# Mutating a nanobody against a Microvirus nonstructural protein

The surface this nanobody covers combines strands and helices of its target, a Microvirus nonstructural protein, with hydrophobic side chains lying among charged ones. Structures and binding outcomes here are model predictions, and experiments could differ.

Target sequence: MNIYALKDEQASCWLPGTFMAPNDDTAMRSVSELALQQPNIPPFKYPDVFRIYKVGTFDEMHGFDFEQPLFVGTVEAVLDMALRRRKEYRAHFLETIQNANDADKEQKK

Starting nanobody: DVQLQASGGGSVQAGGSLRLSCVASQNIDRNFAPGWYRQVPGSQRERVALIFRGYTTYAGSVEGRFTISRDNAKNSIYLQMNNLKPEDSAVYYCRAVAPDEYWGQGTQVTVSS

In silico complex, binder last:
């Protein structure tokens, strides 16, 4: 498990708290889902100012290992990517349903 | 530190095209979210386009007309601007976040009616 944190780069201070995810993609998804649930907290009011960092790892054998922060991306870029990804997924899902319906019509002929 | 050098601005007539280039002094990591911004005197700088992990996003006013791209071998990002309008006239800046914010010098784009 990786450990992640948010930092306000304009104020040069960390938002209290960390969260865990198995990889960067899952961490970024968790950030975007939190934005839907809590749009009025600072990282989502000022997404261009906040950065996501990997700050360590956790495993059951070795526990918490905090490391030098590794930059993952801005909250703004993560939110933009999440919106684009949802549009592409929704379009592909609708196309898949249409193709299945067309195949059913051909089968009945 | 990341140094960015923007070029390709100029004067064109409405409906014309321009291609902006921005060369970075080092590799542009996929996490750096390279992008283009523009500013009209007396206004705040606005985001025009961004690349993050292969996803591109655009300001609504330029979507369908502008295309951002990157060439990792050349440490470069580009902005292809088609069907230019007078309201696109601005100074254009390239930007990368690594994790500090780095800006190129501006390149002027002027679109005449």
């Amino acid at each position: 498990m990786n450990i992640y944190a948010l930092k306000d780069e304009q104020a040069s201070c960390w938002l209290p708290g960390t969260f865990m995810a198995p990889n960067d993609d899952t961490a970024m998804r968790s950030v975007s889902e939190l934005a839907l649930q809590q749009p009025n907290i600072p990282p989502f009011k000022y997404p261009d100012v906040f950065r996501i960092y990997k700050v360590g790892t956790f495993d059951e054998m070795h526990g918490f290992d905090f490391e030098q922060p590794l930059f993952v991306g801005t909250v703004e870029a993560v939110l933009d990517m999440a919106l684009r990804r949802r549009k592409e997924y929704r379009a592909h899902f609708l196309e898949t349903i249409q193709n299945a319906n067309d195949a059913d019509k051909e089968q009945k002929k | 530190d990341v140094q960015l050098q923007a070029s390709g601005g100029g004067s064109v007539q409405a409906g014309g095209s321009l291609r902006l280039s921005c060369v970075a002094s080092q590799n542009i990591d996929r996490n750096f979210a390279p992008g283009w911004y523009r500013q009209v005197p007396g206004s705040q700088r606005e985001r025009v386009a961004l690349i993050f992990r292969g996803y591109t996003t655009y300001a609504g006013s330029v979507e369908g007309r502008f295309t951002i791209s990157r060439d990792n071998a050349k440490n470069s990002i580009y902005l292809q601007m088609n069907n230019l309008k007078p309201e696109d006239s601005a100074v254009y800046y390239c930007r990368a976040v690594a994790p500090d914010e780095y800006w190129g010098q501006g390149t002027q784009v002027t679109v005449s009616s």

Numbering is sequential along each chain, not an antibody scheme. The binder's CDR1 and CDR3 loops meet the target's strands around F71, while CDR2 lies mainly against helical residues, including M28, A77 and M81. Each variant is made from the current lead, the best design so far, and compared with it.

## V97T

Binder V97, in CDR3, packs against target R51, F71 and T74. V97T is predicted to render the binder less potent, so valine stays. No reliable pose emerges. Threonine is similar in size, but its hydroxyl may be costly to bury.

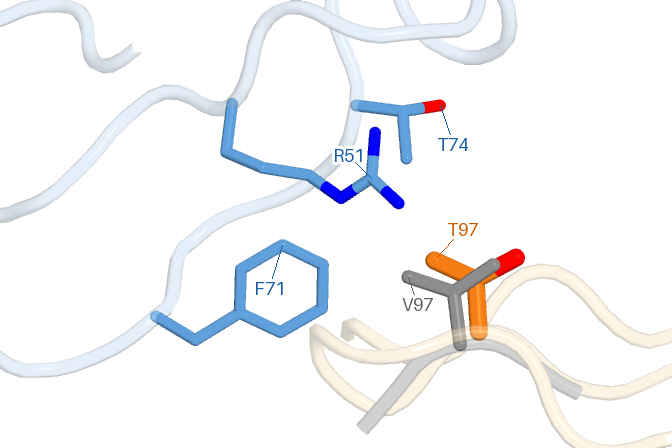
V97T beside target R51, F71 and T74, with the old side chain gray, the new one orange and target residues blue. Dashes in these pictures mark polar contacts in a single prediction; the text follows the consensus of the predictions, so the two can differ.

## Y55T and T56I

In CDR2, Y55 rests on target M81, R84 and R85 and hydrogen-bonds to R85, while T56's backbone bonds to R84. Our model estimates that the pair leaves binding about the same, and the lead stands. T55 preserves the R85 bond, perhaps through its own hydroxyl, while I56 only grazes R84.

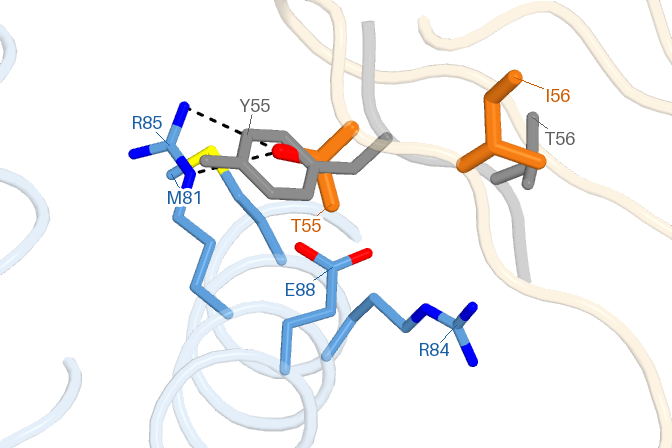
Y55T and T56I with target M81, R84, R85 and E88.

## F32W and A98G

F32 in CDR1 and A98 in CDR3 both just brush target F71. Together, the mutations likely favor complex formation, and this becomes the current lead. W32 packs on F71 and G98's backbone hydrogen-bonds to target R51, although V97 and P99 lose some packing. The larger ring, the more flexible backbone or both could be responsible.

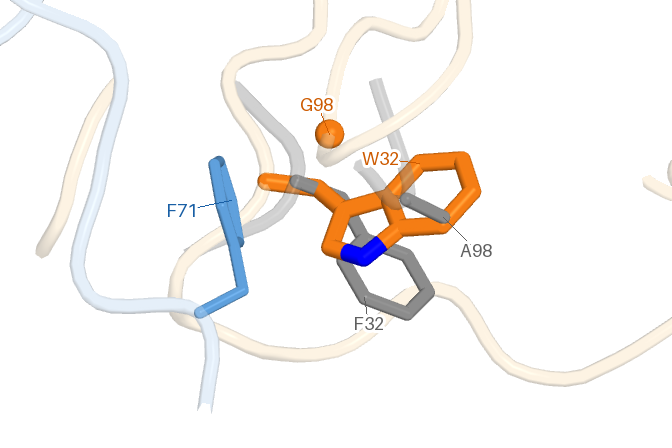
A98G and F32W with target F71.

## Y55F and G98S

Y55 lies on target M81, R84 and R85, and G98 makes the backbone bond to R51. The predicted outcome against the current lead is a loss, so neither is kept. F55 leaves R84, and S98 lacks the R51 bond. Removing tyrosine's hydroxyl or restricting the glycine backbone may outweigh new packing elsewhere.

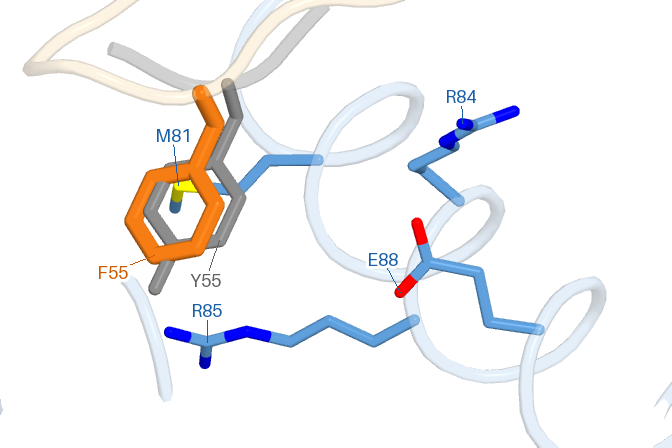
Y55F with target M81, R84, R85 and E88.

## R53G and R95K

Binder R53, in CDR2, forms a salt bridge with target D25 and packs on M28. R95, in CDR3, pairs with target E76. The mutations are predicted to render the binder far less potent and are dropped. No dependable pose is found. Lysine keeps its charge whereas glycine removes a whole side chain, making R53G the likelier, though unisolated, cause.

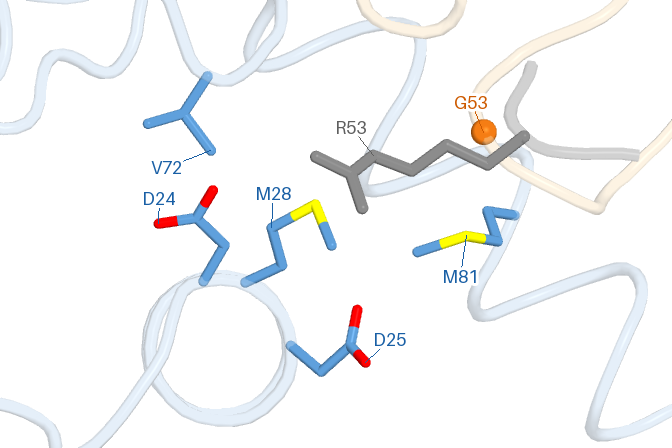
R53G, laid onto the earlier design's pose, with target D24, D25, M28, V72 and M81.

## P99L

P99, in CDR3, packs on target F71 and bonds to R51 through its backbone. Our model estimates that P99L greatly diminishes binding, so proline stays. The complex cannot be placed confidently. Leucine is also hydrophobic, but lacks the ring that may hold this loop in shape.

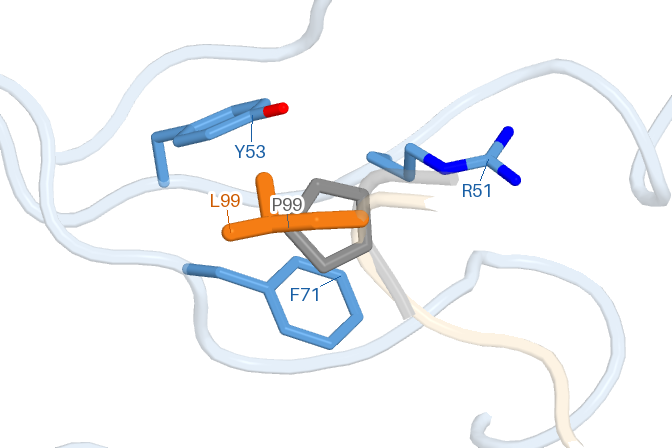
P99L with target R51, Y53 and F71.

## T57Y and G98F

T57, in CDR2, packs on target D80, and G98's backbone bonds to R51. The pair likely disfavors complex formation strongly and is discarded. No convincing pose results. Either aromatic ring could crowd a space that held a small residue.

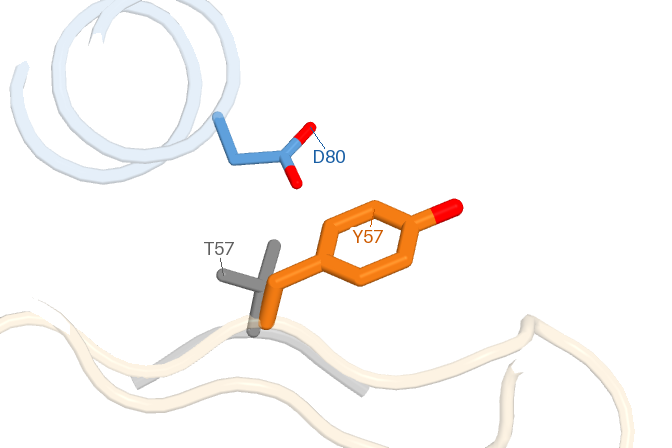
T57Y with target D80.

## D29P

D29, in CDR1, has no lasting target contact. The predicted outcome for D29P is a gain, making it the current lead. Proline has no steady contact either. Binder R53 gains a hydrogen bond to target V72's backbone and loses its D25 salt bridge, while binder N31 leaves V72. These shifts do not clearly explain the gain, though proline may stiffen CDR1.

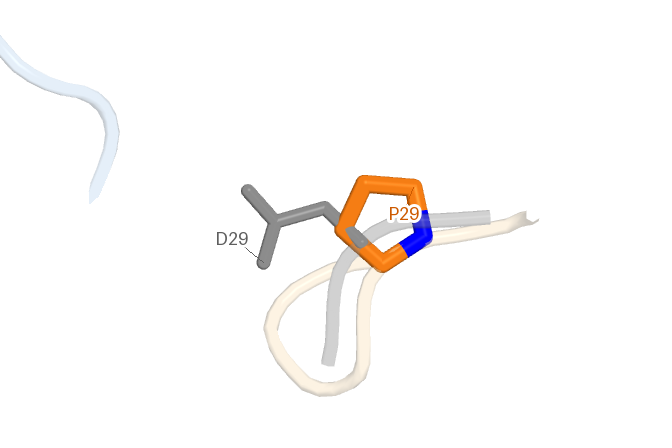
D29P, with no target residue close enough to draw.

## T57S

T57 sits against target D80. T57S is predicted to render the binder neither more nor less potent, and is not adopted. Serine scarcely reaches D80, suggesting that threonine's methyl group contributes little.

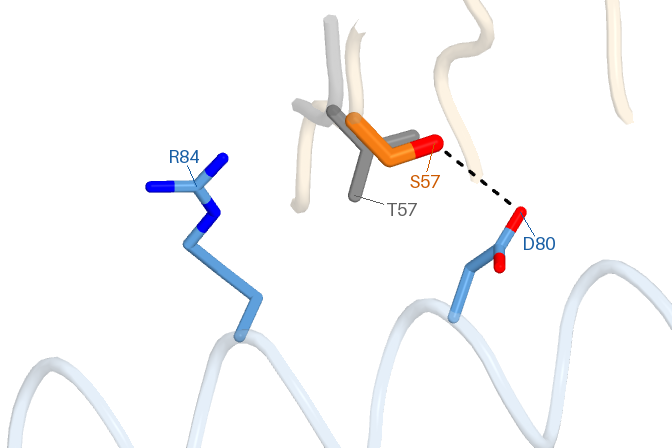
T57S with target D80 and R84.

## T57S and E101D

The same mutation beside target D80 is joined by one at E101, a CDR3 residue that skims target R51. Our model estimates essentially unchanged binding, and the lead stands. S57 packs on D80 here and D101 still skims R51, so these conservative swaps appear to disturb little.

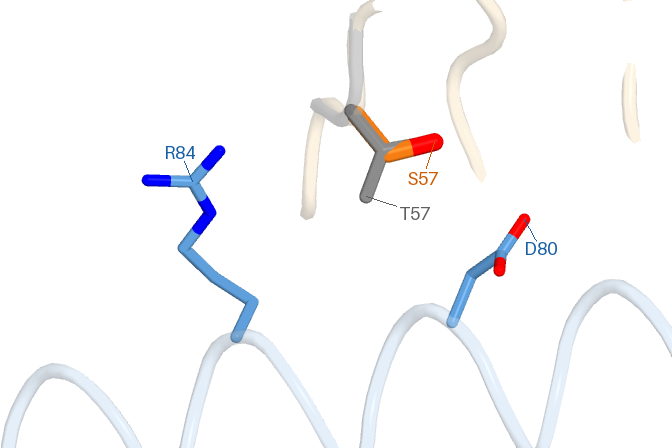
T57S with target D80 and R84.

## A33S and E101D

A33, in CDR1, lightly touches target A77, as E101 does R51. The pair likely leaves complex formation unaffected and is not kept. S33 grazes target T74 and A77. Binder N31 loses its F71 packing and R95 its E76 salt bridge, hinting that neither contact is essential.

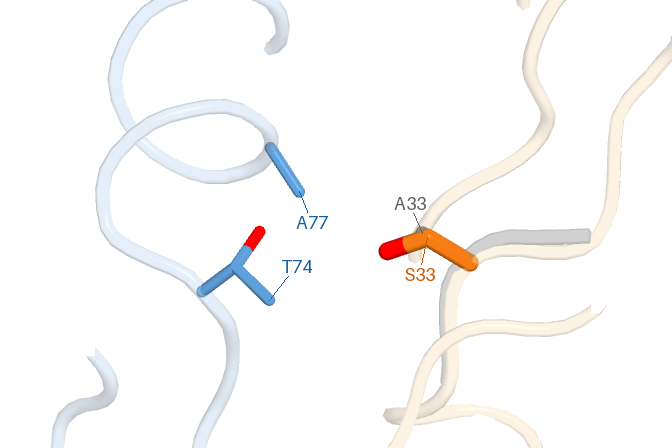
A33S with target T74 and A77.

## F52G and Y55P

F52, in CDR2, nestles among target M28, G73, A77, V78 and M81. Y55 covers M81, R84 and R85, hydrogen-bonding to the last. The predicted outcome is a large loss, and the lead is retained. No trustworthy pose remains. Glycine would empty the hydrophobic patch, and proline may also distort the loop.

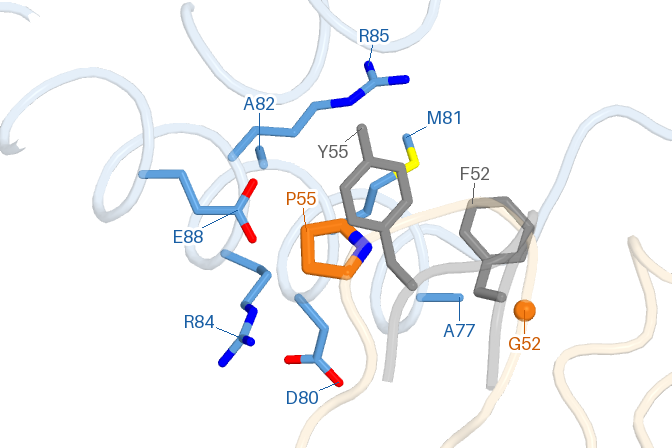
F52G and Y55P, laid onto the earlier design's pose, with target A77, D80, M81, A82, R84, R85 and E88.

## P99I

P99 combines packing on target F71 with a backbone bond to R51. P99I is predicted to render the binder far less potent, so proline remains. Isoleucine still packs on F71, but the R51 bond disappears and binder V97 leaves target T74. Together with P99L, this suggests that loop geometry matters more than hydrophobicity.

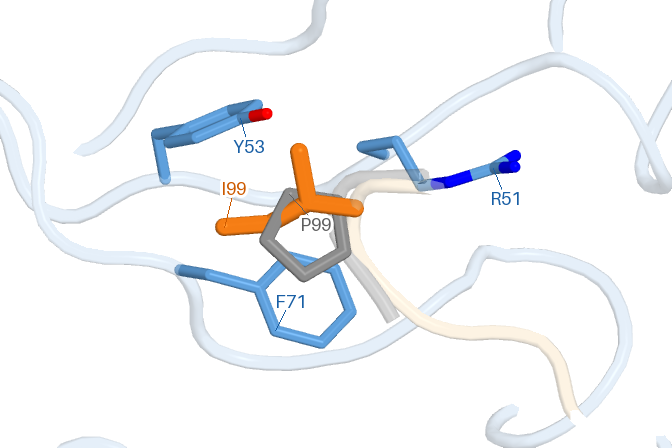
P99I with target R51, Y53 and F71.

## E101D

E101 makes only glancing contact with target R51. Our model estimates that E101D alone hardly changes binding, and it is set aside. Aspartate keeps the charge and the marginal contact, consistent with a peripheral position.

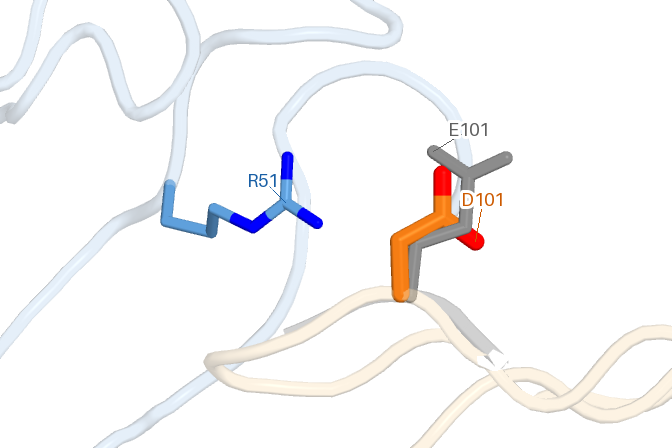
E101D with target R51.

## F52D and T56K

F52 fills the target patch around M28, A77 and M81, while T56 grazes R84. The pair likely disfavors complex formation sharply and is dropped. K56's backbone bonds to R84, but D52 merely brushes A77, and binder L50 and Y55 lose contacts. Replacing a ring with a charge on a nonpolar surface is the probable cause, though it is not tested alone.

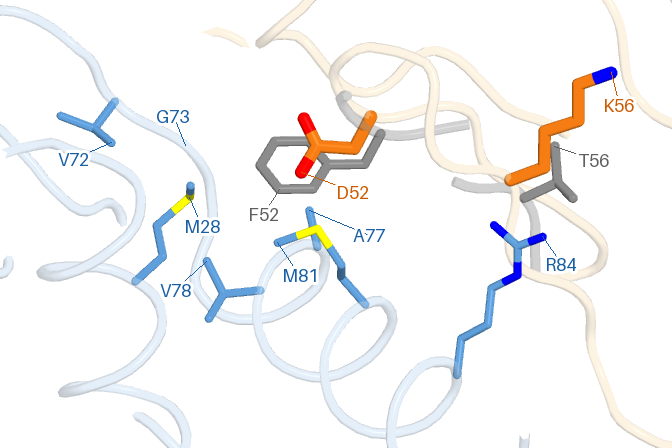
F52D and T56K with target M28, V72, G73, A77, V78, M81 and R84.

## T56D and R95S

T56 lies at the edge of target R84, and R95 forms a salt bridge with E76. The predicted outcome is a wash, leaving the lead unchanged. S95 has no steady contact, and binder R47 also loses E76. New interactions may compensate: binder Y37 hydrogen-bonds to E76, and E101 pairs with target R51.

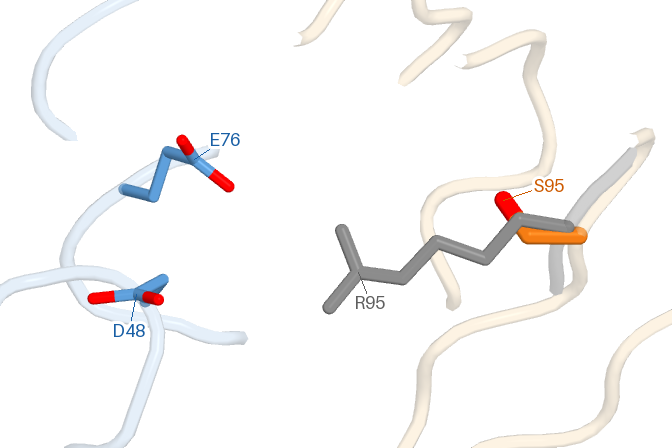
R95S with target D48 and E76.

## P34L and T57S

P34, in CDR1, has no persistent target contact, and T57 packs on target D80. The pair is predicted to render the binder more potent and becomes the current lead. L34 also lacks steady contact, but S57 hydrogen-bonds to D80. Binder Y55 moves from R85 to D80, bonding to its side chain and backbone. Since T57S alone is neutral, P34L probably acts indirectly, by itself or with the serine.

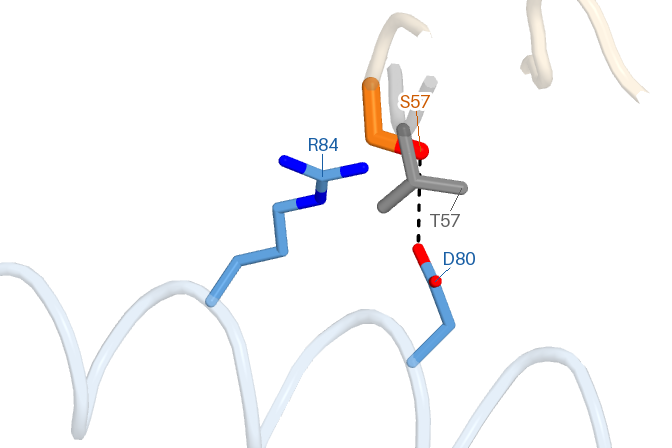
T57S with target D80 and R84.

## W32F and S57R

W32 packs on target F71, and S57 hydrogen-bonds to D80. Our model estimates that the pair diminishes binding, so the lead stands. F32 still meets F71. R57 forms a salt bridge with D80 and packs on target L83, but approaches the like-charged K87, while binder Y55 loses D80. Repulsion, those lost bonds or the smaller ring could each contribute.

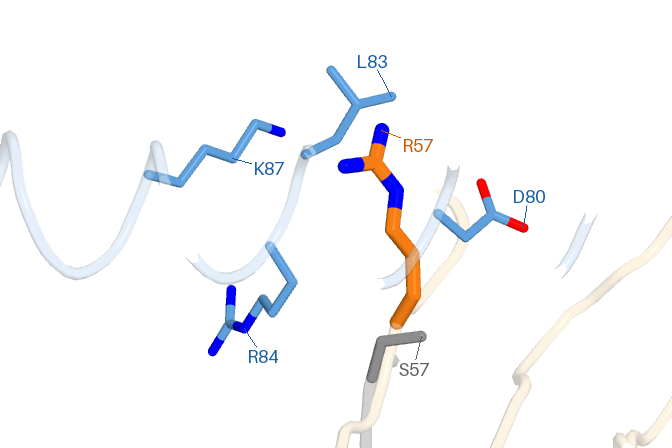
S57R with target D80, L83, R84 and K87.

## What the predictions favor

The best design carries D29P, F32W, P34L, T57S and A98G. It has a confidently modelled interface and is predicted to bind far better than the starting nanobody.

Final sequence: DVQLQASGGGSVQAGGSLRLSCVASQNIPRNWALGWYRQVPGSQRERVALIFRGYTSYAGSVEGRFTISRDNAKNSIYLQMNNLKPEDSAVYYCRAVGPDEYWGQGTQVTVSS

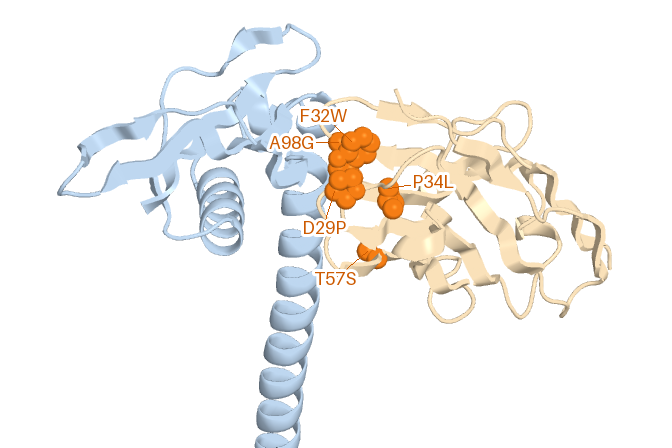
The final complex, with the target pale blue, the binder pale orange and side chains that differ from the start as orange spheres.

On the helices, the predictions favor an aromatic ring at binder position 52, covering target M28, A77, V78 and M81, with binder R53 reaching toward the acidic D24. Target D80 suits hydroxyl groups from binder Y55 and S57, plus a salt bridge from framework R47.

On the strands, they favor binder W32 against target F71, valine at 97 against T74, and G98 and P99 presenting their backbones to target R51. Away from the contacts, P29 and probably L34 help, perhaps by shaping CDR1. Binder positions 33, 56 and 101 appear more tolerant.

The models argue against a polar residue at binder position 97 or replacing P99. Judging from paired mutations, it also seems best to avoid stripping the side chains at 52 and 53, putting a charge at 52, or adding bulk at 57 and 98.